User: A tyrosine in one of the target's loops meets framework, CDR1, CDR2 and CDR3 residues of this nanobody. The target is a DUF779 domain-containing protein from Helicobacter, and each chain is numbered sequentially, without an antibody scheme.

Target: MRVLLMGVPKVILTEEARALIQELKASHPDFIFYQSCGCCDGSVVYVYDRADFKLGDNDICLGSVGGVEFYMHKNQYAYQKHTQLILSVKPIEASEYSLEYGMGKSFEIKSRLFTSEELKAIEQEII

Starting binder: EVQLVESGGGVVQPGGSLRLSCVASRIDYELYIMAWYRQTPGNQRDWLATIFRTGRTNYADSVKGRFTVSRDNAKNTVYLQMNSLRPEDTALYYCRDVQGDYWGQGTLVTVSS

Predicted complex (target, then binder):
């Protein structure tokens, strides 16, 4: 069945990222992902307890991965709307502001361009 | 615009204690993710501790066990309790509002006999 019956997900995850999400849920039942704008140190994905992070009016939800909502600023989305985001794990300590800090591994975002067929499907769903 | 104001710096002997405070200039600005940094001349600012709105904390290894970050959300204030101070803790201490990227002016701590 082609994408016309199902949405093309903006964000997907690797098996390693799914496992890390489950590990974090043991201690943090209600967290979010937030991808920063590419400012001082580039675009970085952070993990916040929902109660710790103030979502603004210009933050949009891109969907859920592993039962966790993924947010970014609408301007960052406009810049990246032609790409699929792939939530993965690297064996490098997380930012000191992220929930996975201290675990010796961290989430990262990789991206790929949507195919022409995927882009057509996305545009049809918006209509 | 928000300004952060640090206070509580001063001169203290080795082994002594100080408590730093950080407040926002606007009473209606809620502090969420807050951090403490310090800076010595000729060096970049070093991260020391983070405190989240829920009270969860992270510490740099260099200060873990000696420094305690805390907050009073009713007073919109964040604190850094510094114990067992050493001469190498001499620095200008800053608080930071992480989401807004606001910094204070710094408060000077000097640990000297």
């Amino acid at each position: 069945m082609r994408v016309l019956l199902m949405g093309v997900p903006k964000v997907i995850l690797t098996e390693e990222a799914r496992a890390l999400i489950q590990e974090l849920k043991a201690s943090h039942p209600d967290f979010i992902f937030y991808q920063s704008c590419g400012c001082c140190d580039g675009s970085v994905v952070y993990v916040y307890d929902r109660a710790d992070f103030k979502l603004g009016d210009n933050d949009i939800c891109l969907g859920s991965v592993g039962g966790v909502e993924f947010y970014m600023h609408k301007n960052q989305y406009a810049y990246q709307k032609h790409t699929q985001l792939i939530l993965s794990v690297k064996p490098i300590e997380a930012s000191e502001y992220s929930l996975e800090y201290g675990m010796g591994k961290s989430f990262e975002i990789k991206s790929r361009l949507f195919t022409s067929e995927e882009l057509k499907a996305i545009e049809q769903e918006i209509i | 615009e928000v300004q952060l104001v640090e206070s509580g710096g001063g001169v203290v002997q080795p082994g002594g204690s100080l408590r730093l405070s950080c407040v926002a200039s606007r009473i209606d600005y809620e502090l969420y993710i807050m951090a403490w940094y310090r800076q010595t001349p000729g060096n970049q600012r070093d991260w020391l501790a983070t405190i989240f709105r829920t009270g969860r904390t992270n510490y740099a290894d260099s200060v873990k066990g000696r420094f305690t970050v805390s907050r009073d959300n009713a007073k919109n204030t964040v604190y850094l309790q510094m114990n067992s101070l050493r001469p190498e803790d001499t620095a200008l201490y800053y608080c930071r509002d992480v989401q807004g990227d606001y910094w204070g002016q710094g408060t000077l701590v000097t640990v000297s006999s």

What surrounds that tyrosine?

Reply: It is the target's Tyr97, flanked by Glu96, Leu99 and Tyr101. The site also takes in Tyr48 on a strand, Ala51 and Asp52 in a helix, and Phe53 and Lys54 in a loop. Every structure and effect described here comes from computer prediction, not measurement.

User: In the binder's CDR1, Tyr32 rests against the target's Asp52, Phe53 and Lys54. Does Y32G reduce binding?

Reply: Yes, predicted binding falls. Glycine only grazes Lys54, and the binder's Arg53 loses its backbone hydrogen bond to Asp52. A new backbone bond from the binder's Glu30 to Lys54 apparently cannot make up for the ring.

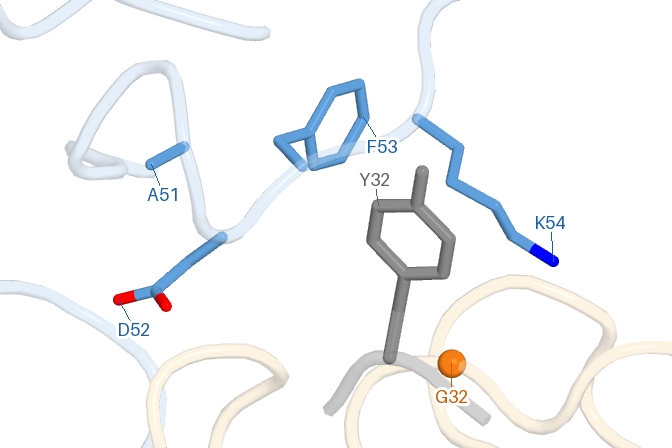
Y32G beside the target's Asp52, Phe53 and Lys54, with the old side chain gray, the new one orange and target residues blue. Only one of the repeated predictions is pictured each time, with dashes for its possible hydrogen bonds; the text follows the consensus of the predictions, so the two can differ.

User: Phe52 in CDR2 lies against the target's Asp52 and Tyr97. Will the target be bound less tightly after F52P?

Reply: Yes, less tightly in the model. Proline keeps only the Asp52 contact, and the binder's Arg56 loses its salt bridge to that aspartate. Proline's constrained backbone may distort the loop.

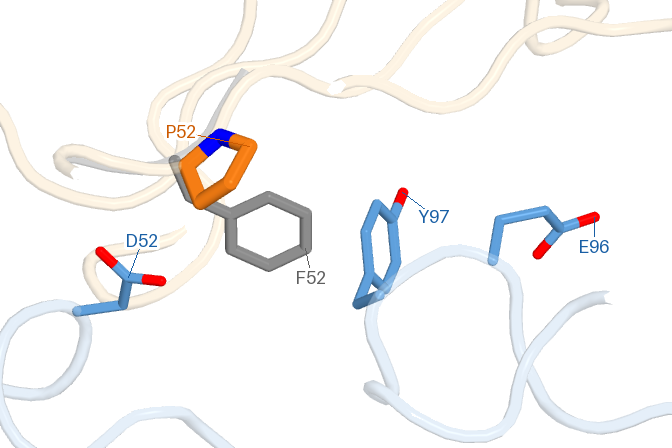
F52P with the target's Asp52, Glu96 and Tyr97.

User: How would binding shift if that same Phe52 took on F52A?

Reply: It would probably not shift, so the starting design stays. Alanine also touches Asp52 and misses Tyr97, but the salt bridge survives. That suggests the ring is dispensable and proline's cost comes from disturbing its neighbors.

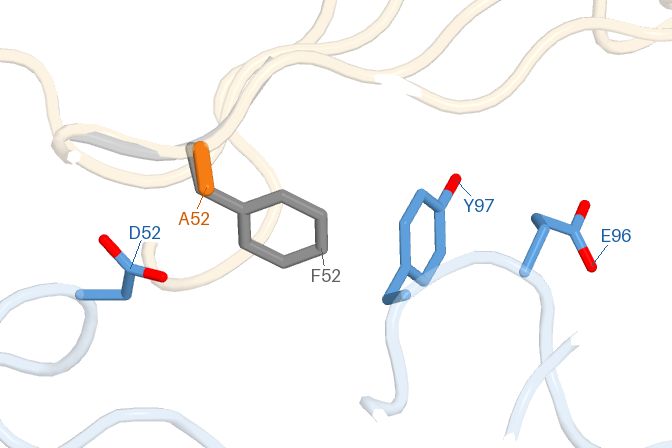
F52A with the target's Asp52, Glu96 and Tyr97.

User: Tyr59 in CDR2 just brushes the target's Tyr101. Does Y59W reduce binding?

Reply: No, it increases predicted binding, and this becomes the best design so far. Trp59 hydrogen-bonds to Tyr101 through its backbone, while the binder's Thr50 and Asn58 gain bonds to the target's backbone at Glu96 and Ser98, respectively. The benefit may come from a small repositioning of CDR2 more than from the larger ring itself.

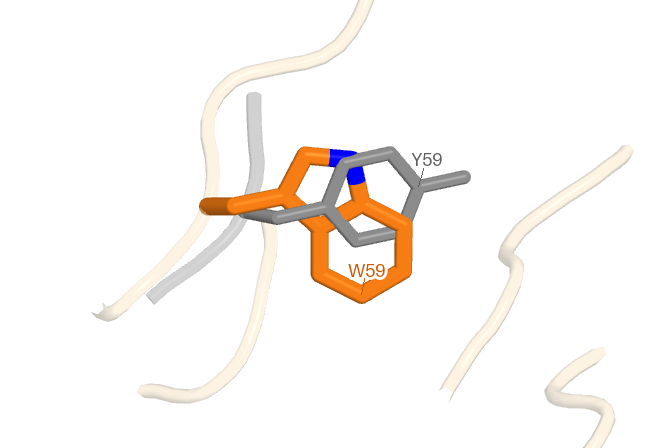
Y59W, with no target residue close enough to be drawn.

User: In CDR2, Thr50 now bonds to the target's Glu96 backbone and, like Phe52, touches Tyr97. Will the target be bound less tightly after T50K+F52R?

Reply: Yes, far less tightly by prediction, and the model finds no reliable arrangement for the complex. Long, charged side chains may be hard to fit beside Tyr97, though this step cannot separate the two substitutions.

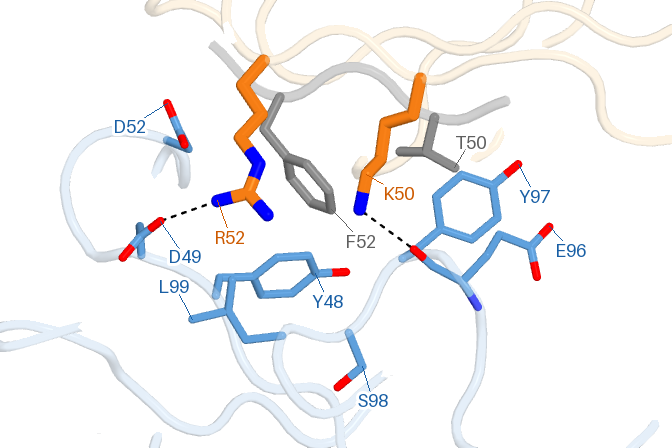
T50K+F52R near the target's Asp52, Glu96 and Tyr97.

User: The binder's Tyr32 still spans the target's Asp52, Phe53 and Lys54. How would binding shift with Y32K?

Reply: It would likely weaken sharply. Lysine touches only Lys54. It lacks the ring's broad face and puts a positive charge beside another, both plausible costs.

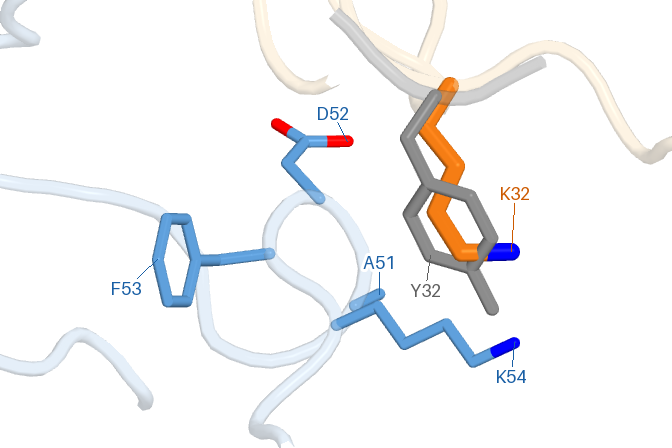
Y32K with the target's Asp52, Phe53 and Lys54.

User: Gln99 in CDR3 leans on the target's Phe53 and hydrogen-bonds to the Lys54 backbone. Does Q99R reduce binding?

Reply: Yes, the predicted loss is large. Arginine keeps both interactions, so the contacts do not explain it. Added positive charge near Lys54 is one possibility.

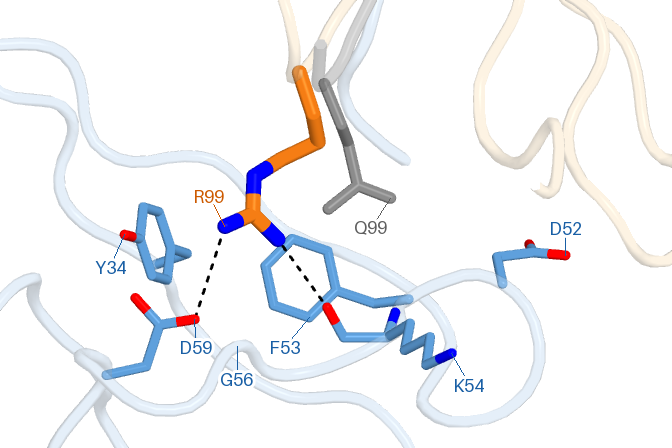
Q99R with the target's Phe53, Lys54 and Asp59.

User: Gly100 in CDR3 has no consistent contact, unlike Tyr32 on the target's Asp52 to Lys54 stretch. Will the target be bound less tightly after Y32G+G100Y?

Reply: Yes, much less tightly in the model. The binder's Tyr100 hydrogen-bonds to the target's Asp59 and Gly56 backbone, but Gly32 loses touch, and CDR2 gives up bonds to Asp52 and Glu96. Y32G was already unfavorable alone, and the new tyrosine evidently does not rescue it.

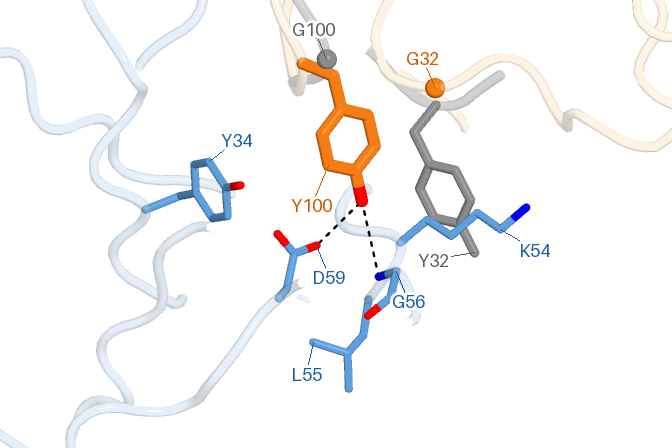
Y32G+G100Y near the target's Lys54, Gly56 and Asp59, with the old binder laid onto the new pose.

User: Arg96 in CDR3 hydrogen-bonds to the target's Tyr97. How would binding shift with R96N?

Reply: It would likely weaken. Asparagine hardly reaches Tyr97, and the binder's Asn58 loses its bond to the target's Ser98. Length appears to matter here, beyond simply being polar.

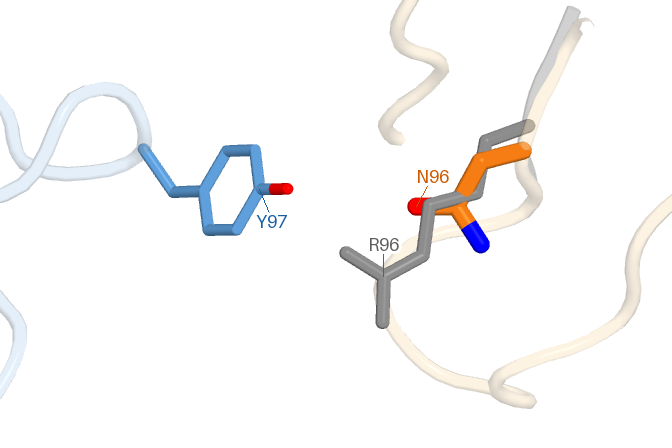
R96N with the target's Tyr97.

User: Does Y32H, another ring where the binder's Tyr32 covers the target's Asp52, Phe53 and Lys54, reduce binding?

Reply: Yes, modelled binding drops. Histidine retains only the Lys54 contact. Glycine, lysine and histidine all let go of Asp52 and Phe53, which suggests this position needs tyrosine's larger surface.

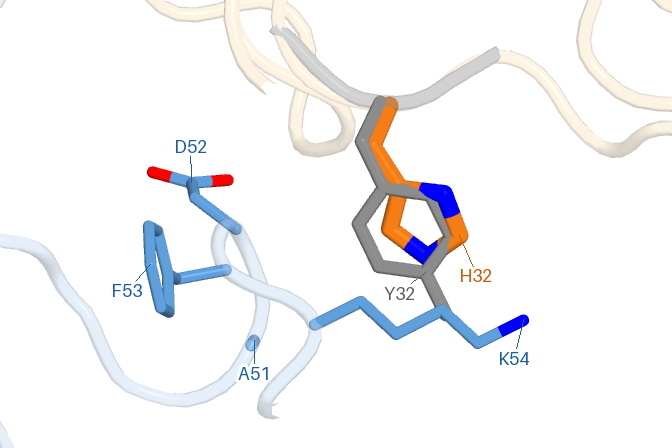
Y32H with the target's Asp52, Phe53 and Lys54.

User: Ile33 in CDR1 contacts the target's Tyr48, and Val98 in CDR3 contacts Tyr97. Will the target be bound less tightly after I33F+V98I?

Reply: Yes, it is expected to be held far less tightly. Both residues keep their partners, while the binder's Thr50 loses its bond to Glu96. The added bulk could cause crowding, but the contacts give no clear cause and neither substitution is isolated.

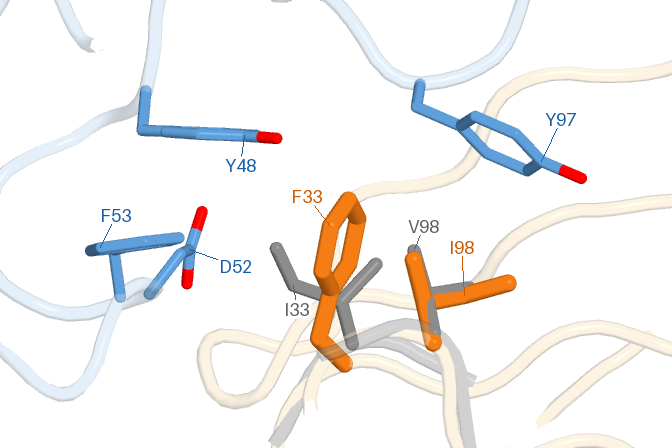
I33F+V98I with the target's Tyr48 and Tyr97.

User: The binder's Thr50 sits on the target's Tyr97 and bonds to the Glu96 backbone. How would binding shift with T50V?

Reply: It would probably strengthen, and T50V joins Y59W in the best design so far. Valine stays on Tyr97 but cannot make that bond. The binder's Ile33 now also touches Tyr97 and its Trp47 hydrogen-bonds to it, while Trp59 releases Tyr101. A closer fit around Tyr97 may outweigh the lost bonds.

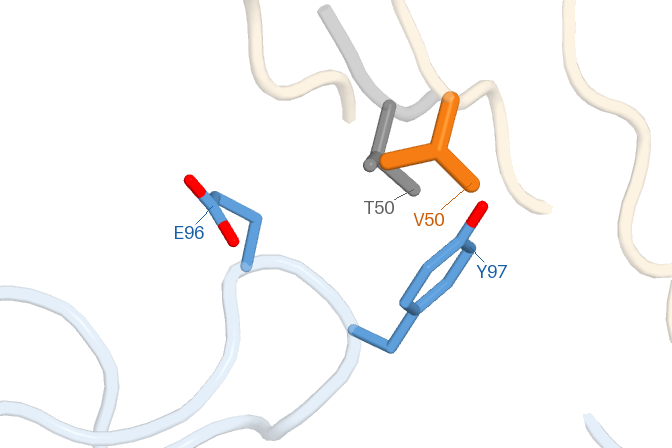
T50V with the target's Glu96 and Tyr97.

User: Ile33 now touches the target's Tyr48 and Tyr97, and the backbone of Arg53 in CDR2 bonds to Asp52. Does I33W+R53E reduce binding?

Reply: Yes, heavily by prediction, leaving no dependable model of the complex. Tryptophan may be too large between the tyrosines, and glutamate may repel Asp52. Either or both could be responsible.

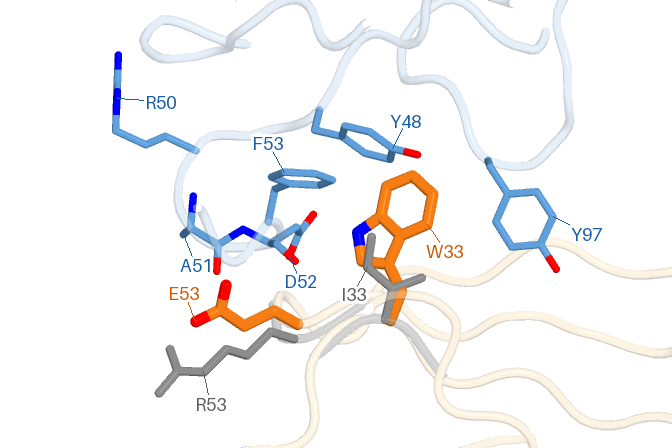
I33W+R53E near the target's Tyr48, Asp52 and Tyr97, with the variant laid onto the earlier design's pose.

User: The binder's Trp59 no longer has a lasting contact, and its Val98 rests on the target's Tyr97. Will the target be bound less tightly after W59V+V98K?

Reply: No, more tightly in the prediction, so both substitutions enter the best design so far. Lys98 keeps Tyr97 and reaches the target's Tyr46 on a strand, while Val59 makes no stable contact. The binder's Ala35 regains Tyr97, although Trp47 loses its bond there. Lysine's long chain and charged tip can suit aromatic rings, but the pair shares the credit.

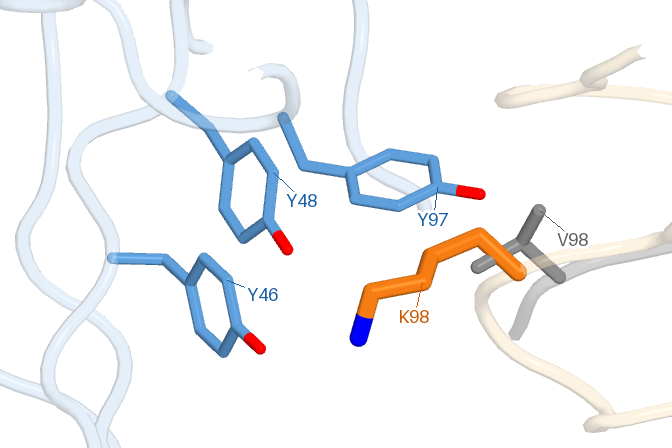
V98K with the target's Tyr46, Tyr48 and Tyr97.

User: The binder's Arg53 now rests on the target's Asp52 as well as bonding to it, and Tyr32 still covers Asp52 through Lys54. How would binding shift with Y32K+R53N?

Reply: It would likely weaken. Asn53 still touches Asp52 and bonds to its backbone, but Lys32 has no persistent partner. Losing the tyrosine is the likelier cause, given Y32K alone; asparagine's own effect is unresolved.

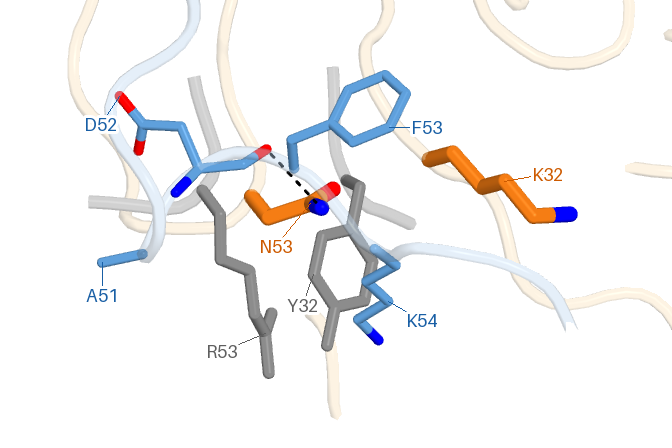
Y32K+R53N with the target's Asp52, Phe53 and Lys54.

User: In CDR2, Phe52 touches the target's Asp52 and Tyr97, while Arg56 forms a salt bridge with Asp52 and contacts Leu99. Does F52L+R56Y reduce binding?

Reply: Yes, the computed drop is large. Leu52 keeps only Asp52, and Tyr56 keeps only Leu99. Since alanine was tolerated at the binder's position 52, the missing salt bridge is the stronger suspect, though R56Y is not tested alone.

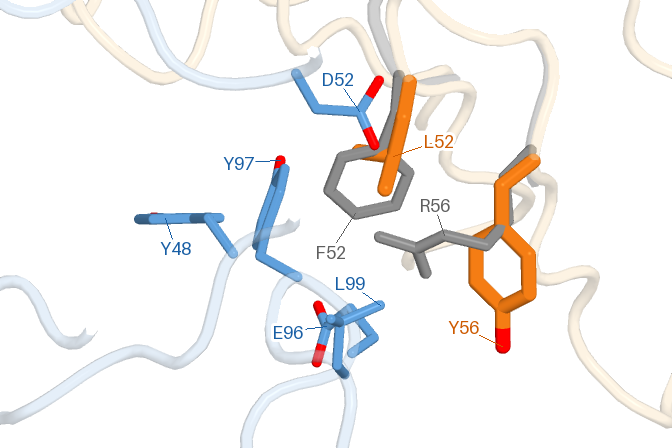
F52L+R56Y with the target's Asp52, Tyr97 and Leu99.

User: The binder's Val50 lies against the target's Tyr97. Will the target be bound less tightly after V50N?

Reply: No, about equally tightly in the model, so valine stays. Asparagine keeps Tyr97 and restores the hydrogen bond to the Glu96 backbone. That bond seems optional, and the position need not be strictly hydrophobic.

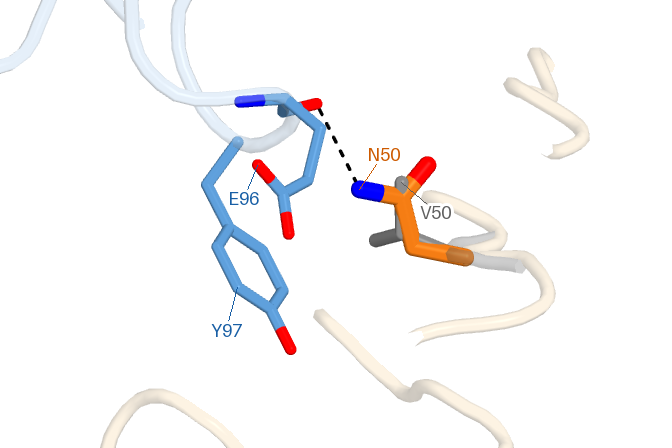
V50N with the target's Glu96 and Tyr97.

User: Which design is best overall?

Reply: The one carrying T50V+Y59V+V98K, with position 59 having passed through tryptophan. It is predicted to bind far better than the start, with a confidently modelled interface.

Final binder: EVQLVESGGGVVQPGGSLRLSCVASRIDYELYIMAWYRQTPGNQRDWLAVIFRTGRTNVADSVKGRFTVSRDNAKNTVYLQMNSLRPEDTALYYCRDKQGDYWGQGTLVTVSS

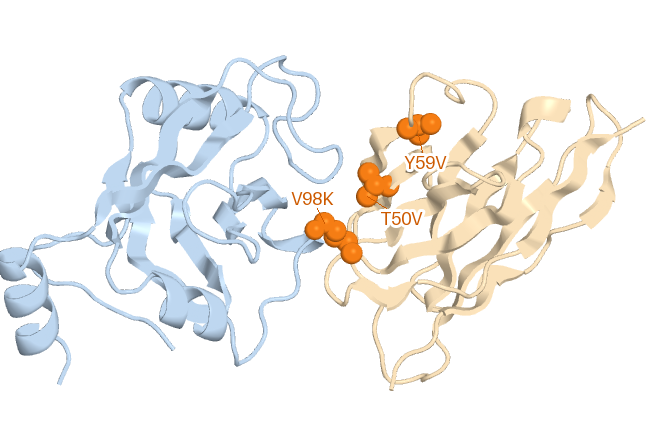
The whole final complex, with the target pale blue, the binder pale orange and side chains that differ from the start as orange spheres.

User: What does this target want from a binder?

Reply: The predictions favor a binder that surrounds the target's Tyr97 and holds its Asp52 to Lys54 stretch. Around Tyr97, they favor hydrogen bonds from the binder's Tyr37 and long Arg96, with compact side chains at 33, 35 and 50, where valine or asparagine serves. Lys98 extends the contact to the target's Tyr46, though its benefit is seen only together with Val59.

Along the other stretch, they favor the binder's broad Tyr32 ring, neutral Gln99, and a CDR2 in which Thr54 and the Arg53 backbone hydrogen-bond to the target's Asp52 while Arg56 supplies a salt bridge. The binder's position 52 can be phenylalanine or alanine.

They disfavor glycine, lysine or histidine at the binder's position 32, proline at 52, asparagine at 96 and arginine at 99. Large rings at 33, long positive side chains at 50 and 52, glutamate at 53 and tyrosine at 56 also look risky, although that evidence comes only from paired substitutions.